# Single changes in a nanobody against a bacterial hemerythrin-like protein

The target was a bacterial hemerythrin-like domain-containing protein.

Target sequence: MKYELTKDLETGNTLIDSEHRELFRMVNNLQEACAKGQGRSQVETAAGFLVNYVKKHFRDEQNLQTSVSYPGYPAHRSFHENYISQISAAADTILVSNADIASLAELNRLIGILIAHIRTEDKKLAAYIVSYKKQK

Starting nanobody, numbered sequentially along the chain: QVQLVESGGGMVQPGGSLRLSCAASGFIFSIHNMSWVRRAPGKGPEWVSDIDFDGSSTYYADSVKGRFTISRDNAKNTLYLQMNSLKPEDTALYYCVKLEGPTRDEGGSWGQGTQVTVSS

Predicted complex (target, then binder):
């Protein structure tokens, strides 16, 4: 499965938009490696990098949200914290289970949730930022 | 099966130094925030220090600021606590803690602890 950032999801913030593109690239590479049966250490390493990049992205996004007083910030923060907990646990399970089928399935489920969050909730953020800038 | 094994404790005179180590396994060390917590005899747990998953930020209780330094080596899956200028009040069982969320309040996995005794 291949994920791509469409133009209608661009926020206009250079950092955030570049992070969305990198996230899609990392997810596509990880899922391709899983589908091709890449070595377990490669999958574990990629999962760790994805988790840490998700943390960076969520932090940068939350900083943007607070800088513009985004009304949806509390819900976004709650989703981010819960998602980080889940994806971190899934990555740990990749390590302990030696990347068995069940652990890969859970990781893929959480990836789908991340992408859906980006496409739906970050689109709302992008619209708010445009409105905020017009008031300046 | 998270495993956290603390070492480096012992008996030291006031003003002395100790370096605690915590060997971690059973999880991806480099994606988790880590903490040191201590328990003095007959007391509840007292937070000592936190470190972010990549080592970029460190935090200290007021009682240890300037004397203790937390660090980590993600390549060796090891957490450290350098303790300088030790006082009798630092006597405690010191625990390595894997944090489940961004703060201690989110819960965590604890090691068995290593005893530090500061006395003349």

All structures and outcomes here were computed rather than measured, and real binding may differ.

Variant 1. Swapping in F27I was predicted to leave the nanobody about as good a binder as the starting design. In the binder's first loop, CDR1, isoleucine rested against target D92 as phenylalanine had, although neighboring binder I28 lost its packing there. The ring appeared dispensable, but the starting design remained the current lead.

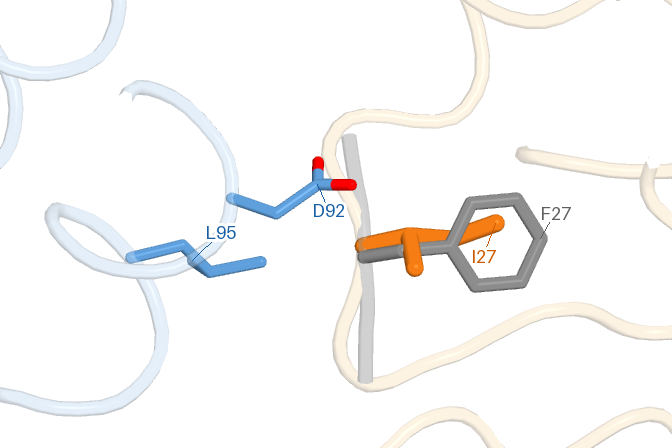
F27I beside target D92 and L95, with the old side chain in gray, the new one in orange and target residues in blue. Here and below, any dashes link polar atoms that lie close in one sampled model; the text follows the consensus of the predictions, so the two can differ.

Variant 2. The F27V variant was modelled to bind about as tightly as the current lead. Valine also kept the contact with target D92, and binder I28 again lost its own packing there. A smaller nonpolar side chain seemed sufficient, but offered no advantage and was not kept.

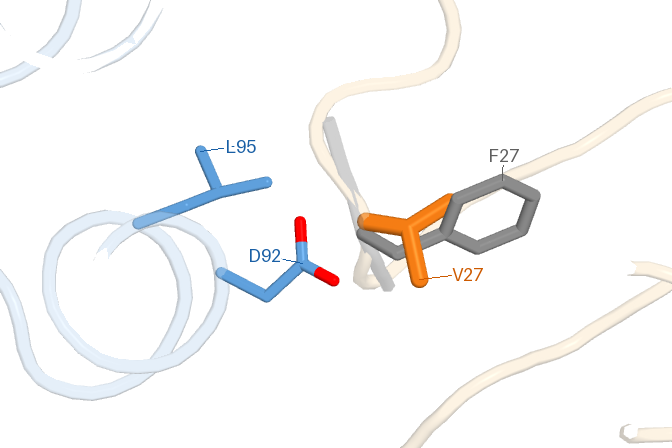
F27V beside target D92 and L95.

Variant 3. I28R, when placed in the current lead, shifted predicted binding sharply for the worse. Binder I28 had lain against target A91, D92 and L95, with a backbone hydrogen bond to D92. With arginine, the complex could not be modelled reliably. A long, charged side chain probably suited this largely nonpolar patch poorly, despite the acidic residues nearby.

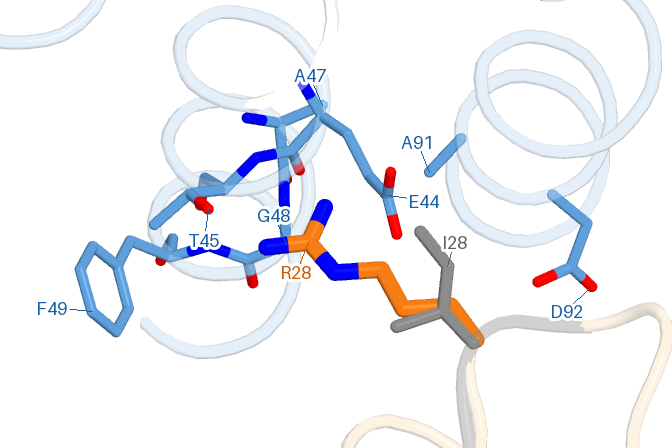
I28R laid onto the earlier design's pose, near target E44, A91 and D92.

Variant 4. Next to the current lead, the I31V variant was predicted to bind far worse. Binder I31, in CDR1, had nestled among target G48, V51, N52 and S88, with a backbone hydrogen bond to K55. Valine is only one carbon smaller, yet no dependable binding arrangement emerged, suggesting that this site needed to be filled closely.

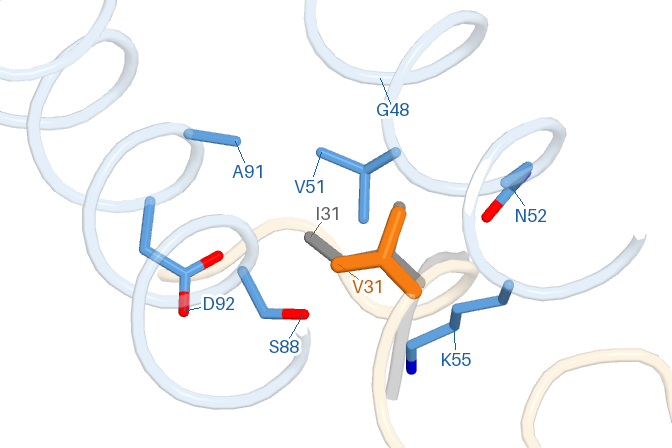
I31V among target G48, V51, N52, K55 and S88.

Variant 5. Swapping in I31H was expected to make the nanobody a much weaker binder. Its position on the target became uncertain, so no new contacts could be assigned. Histidine is flatter and more polar than isoleucine. Together with the valine result, this suggested that the site around target V51 favored isoleucine's particular shape and nonpolar bulk.

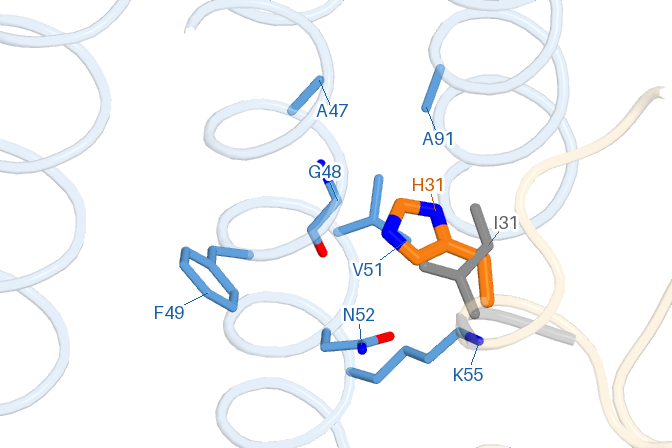
I31H laid onto the earlier design's pose, near target G48, V51, N52 and K55.

Variant 6. The K98N variant was computed to bind less tightly than the current lead. Binder K98, in CDR3, had only grazed target D92, and asparagine made no consistent contact at all. Binder R104 gained a hydrogen bond to target S85, which did not compensate. Losing a positive charge near D92 may have mattered more than the faint contact implied.

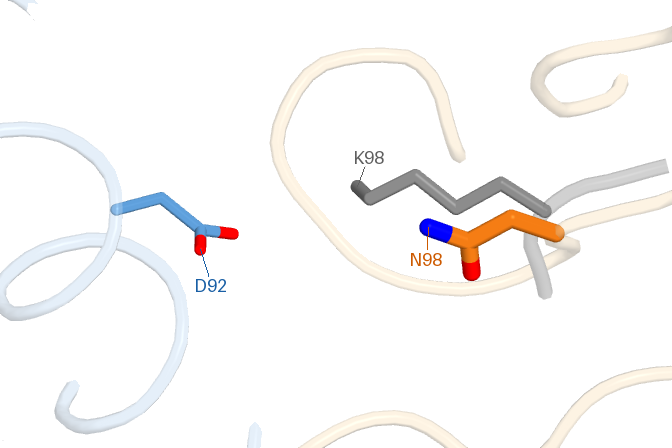
K98N shown with target D92.

Variant 7. H32P, introduced into the current lead, caused a large unfavorable shift in predicted binding. Binder H32, in CDR1, had both pressed against target D92 and hydrogen-bonded to it. The proline variant yielded no trustworthy complex. Proline cannot donate a hydrogen bond and restricts the backbone, so it may have cost both the interaction and the loop's shape.

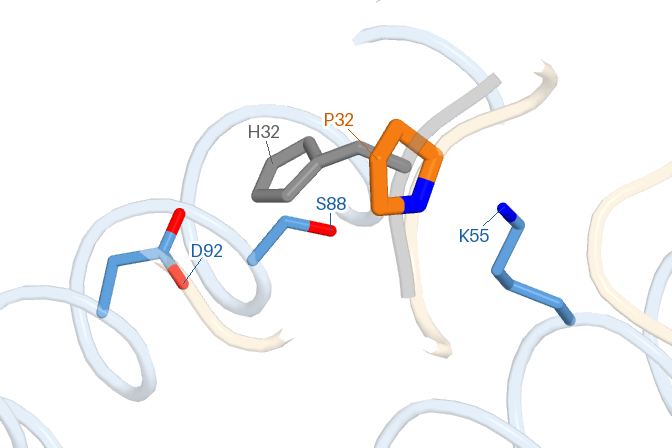
H32P near target K55, S88 and D92.

Variant 8. Compared with the current lead, the S30H variant was predicted to bind about equally well. Binder S30, in CDR1, had made a backbone hydrogen bond to target N52. Histidine retained it, added a side-chain hydrogen bond to N52 and leaned against target G48. The extra contacts brought no evident benefit, and serine stayed.

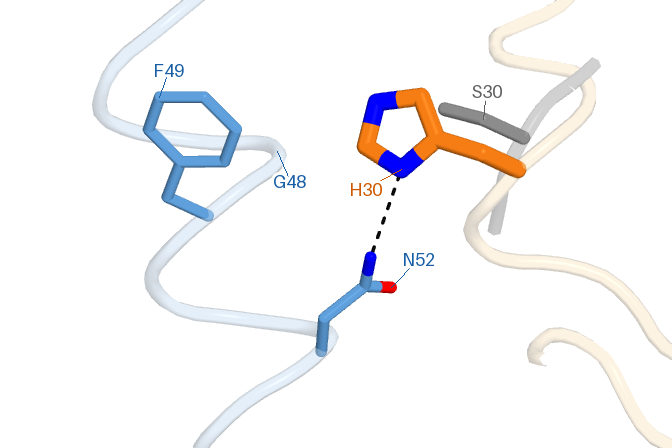
S30H beside target G48, F49 and N52.

Variant 9. Swapping in K98P left the nanobody a weaker binder in the prediction. Like asparagine, proline gave up lysine's light contact with target D92 and formed no lasting replacement. That such different side chains both fell short pointed to the loss of lysine's charge or reach as a shared cause.

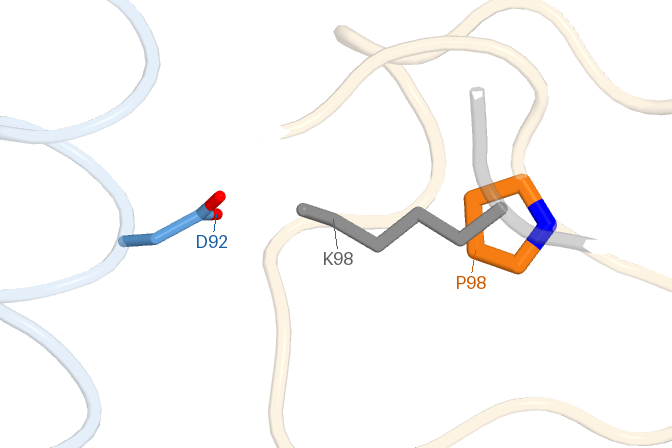
K98P shown with target D92.

Variant 10. The I28Y variant was modelled to bind far less tightly than the current lead. Tyrosine kept the contacts with target A91 and L95 and the backbone hydrogen bond to D92. It also reached target E44 and hydrogen-bonded to the backbone of E44 and T45, but no longer lay against D92. The added bonds apparently could not offset a poorer fit for the bulky ring.

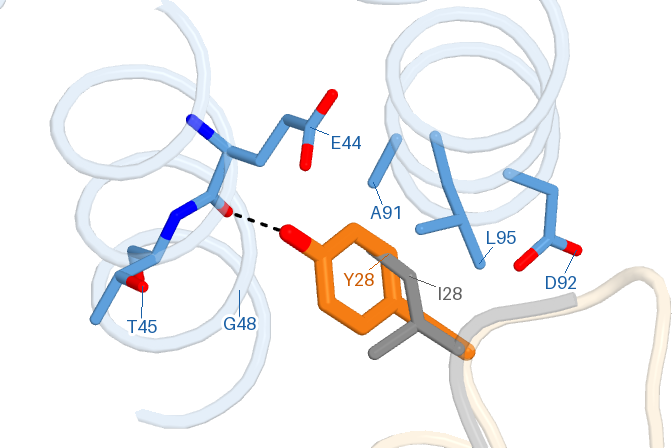
I28Y among target E44, T45, A91, D92 and L95.

Variant 11. F27K, when placed in the current lead, shifted computed binding strongly for the worse. Phenylalanine had sat against target D92, where lysine might have formed a salt bridge, but no reliable bound structure resulted. Since isoleucine and valine were tolerated, the position seemed to need nonpolar character, perhaps to support the loop itself.

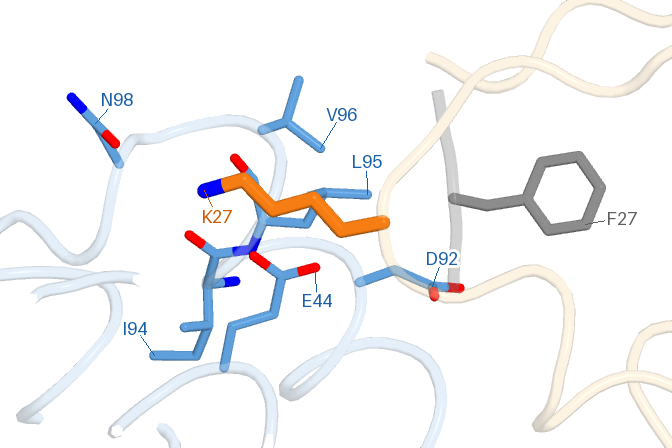
F27K laid onto the earlier design's pose, near target D92, L95 and V96.

Variant 12. Next to the current lead, the I28H variant was expected to bind worse. Histidine hydrogen-bonded to the backbone of target E44 and A91, stayed against A91 and L95, and kept the backbone bond to D92. Like tyrosine, it lost the packing against D92. All the replacements suggested that a compact, nonpolar fit mattered more here than added polar groups.

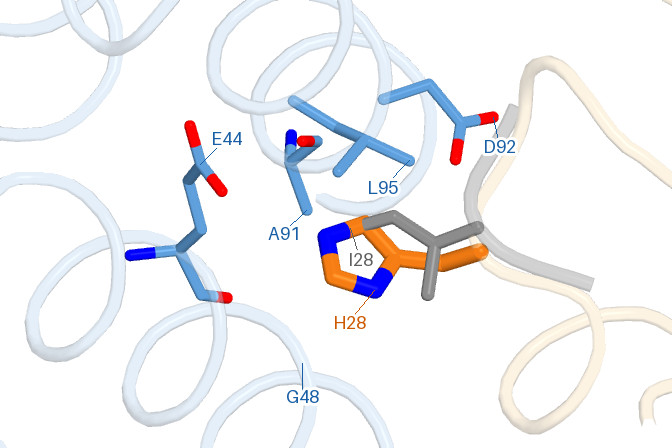
I28H among target E44, A91, D92 and L95.

Variant 13. Swapping in F53Y was predicted to make the nanobody a stronger binder. This CDR2 residue lay against target N52 and K55 both before and after, so the contacts did not explain the gain. Tyrosine keeps the ring and adds a hydroxyl, which may have suited these polar surroundings. The F53Y variant became the current lead.

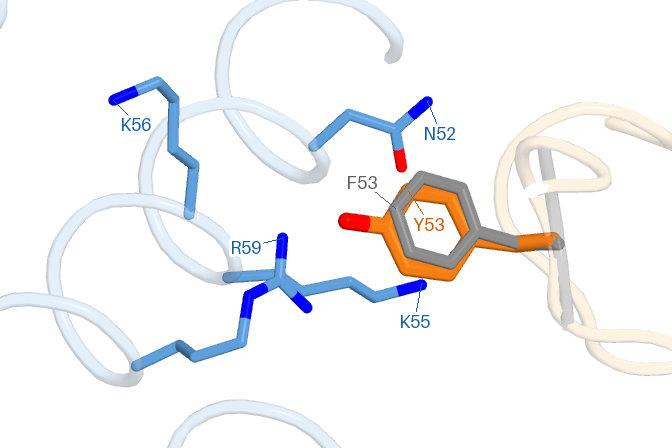
F53Y near target N52, K55, K56 and R59.

Variant 14. The S30W variant was computed to bind more tightly than the current lead. Tryptophan spread over target G48 and F49, although serine's backbone hydrogen bond to target N52 was not seen. Elsewhere, binder K98 formed a salt bridge with target D92. Glycine leaves room on a helix surface, which the broad indole ring may have covered better than histidine had. S30W was carried forward with F53Y.

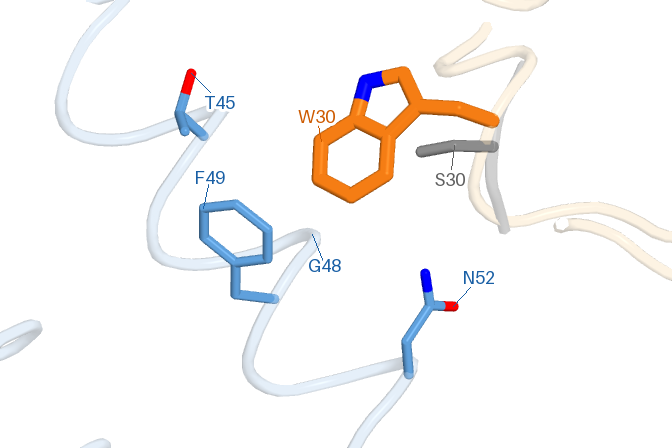
S30W beside target T45, G48, F49 and N52.

Variant 15. E106F, when placed in the current lead, shifted predicted binding favorably. Binder E106, in CDR3, had held its negative charge close to that of target E81, whereas phenylalanine settled against target E81, N82 and S85. Binder E100 also gained a backbone hydrogen bond to target S85, and binder P102 met target I84. Relief of repulsion and the new packing probably both helped. E106F joined the current lead.

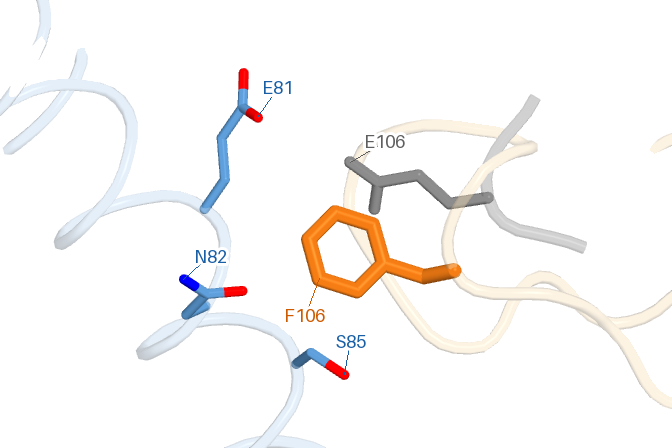
E106F beside target E81, N82 and S85.

Variant 16. Compared with the current lead, the Y53L variant was predicted to bind far worse. Leucine only brushed target N52 and K55, where tyrosine had rested. Binder I31 also lost its contact with target S88, as did binder P102 with target I84. A flat aromatic ring here may have helped seat the whole nanobody, and tyrosine was retained.

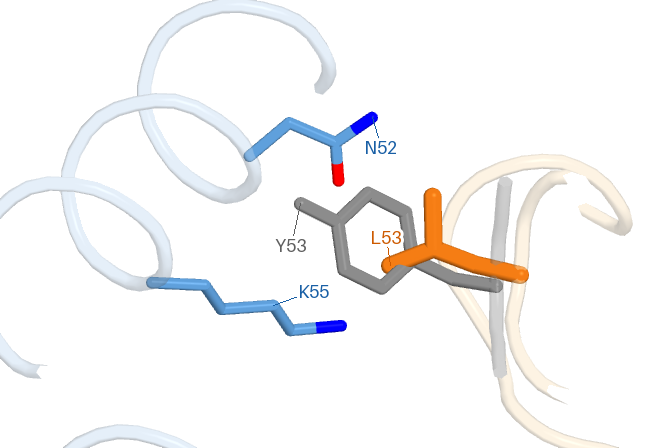
Y53L beside target N52 and K55.

The best design of the series was F53Y+S30W+E106F. It was predicted to bind far better than the starting nanobody, and its interface was modelled with confidence.

Final sequence: QVQLVESGGGMVQPGGSLRLSCAASGFIFWIHNMSWVRRAPGKGPEWVSDIDYDGSSTYYADSVKGRFTISRDNAKNTLYLQMNSLKPEDTALYYCVKLEGPTRDFGGSWGQGTQVTVSS

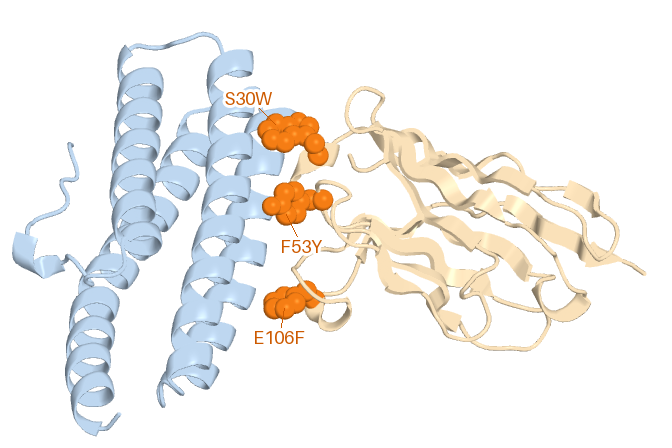
The whole final complex, with the target in pale blue, the binder in pale orange and side chains that differ from the start as orange spheres.

The predictions favored a binder whose CDR1 fitted closely against the target's helices. Isoleucine was preferred at binder position 28, against target A91, D92 and L95, and at position 31, among target G48, V51, N52 and S88. Binder position 27 accepted nonpolar side chains of several sizes. Position 30 did best with tryptophan over target G48 and F49, and in the final design it also made the backbone hydrogen bond to N52. Target D92 was best served by a hydrogen bond from binder H32 and a salt bridge from binder K98.

In the other loops, the predictions also favored aromatic rings: tyrosine at binder position 53, against target N52 and K55, and phenylalanine at 106, against target E81, N82 and S85. On the binder, they argued against positive charge at 27 or 28, polar rings at 28 or 31, shortening I31, proline at 32, replacing K98, removing the ring at 53, and an acidic side chain facing target E81. Extra hydrogen bonds alone were a poor guide to predicted affinity, which seemed to depend more on how well each side chain fitted its site.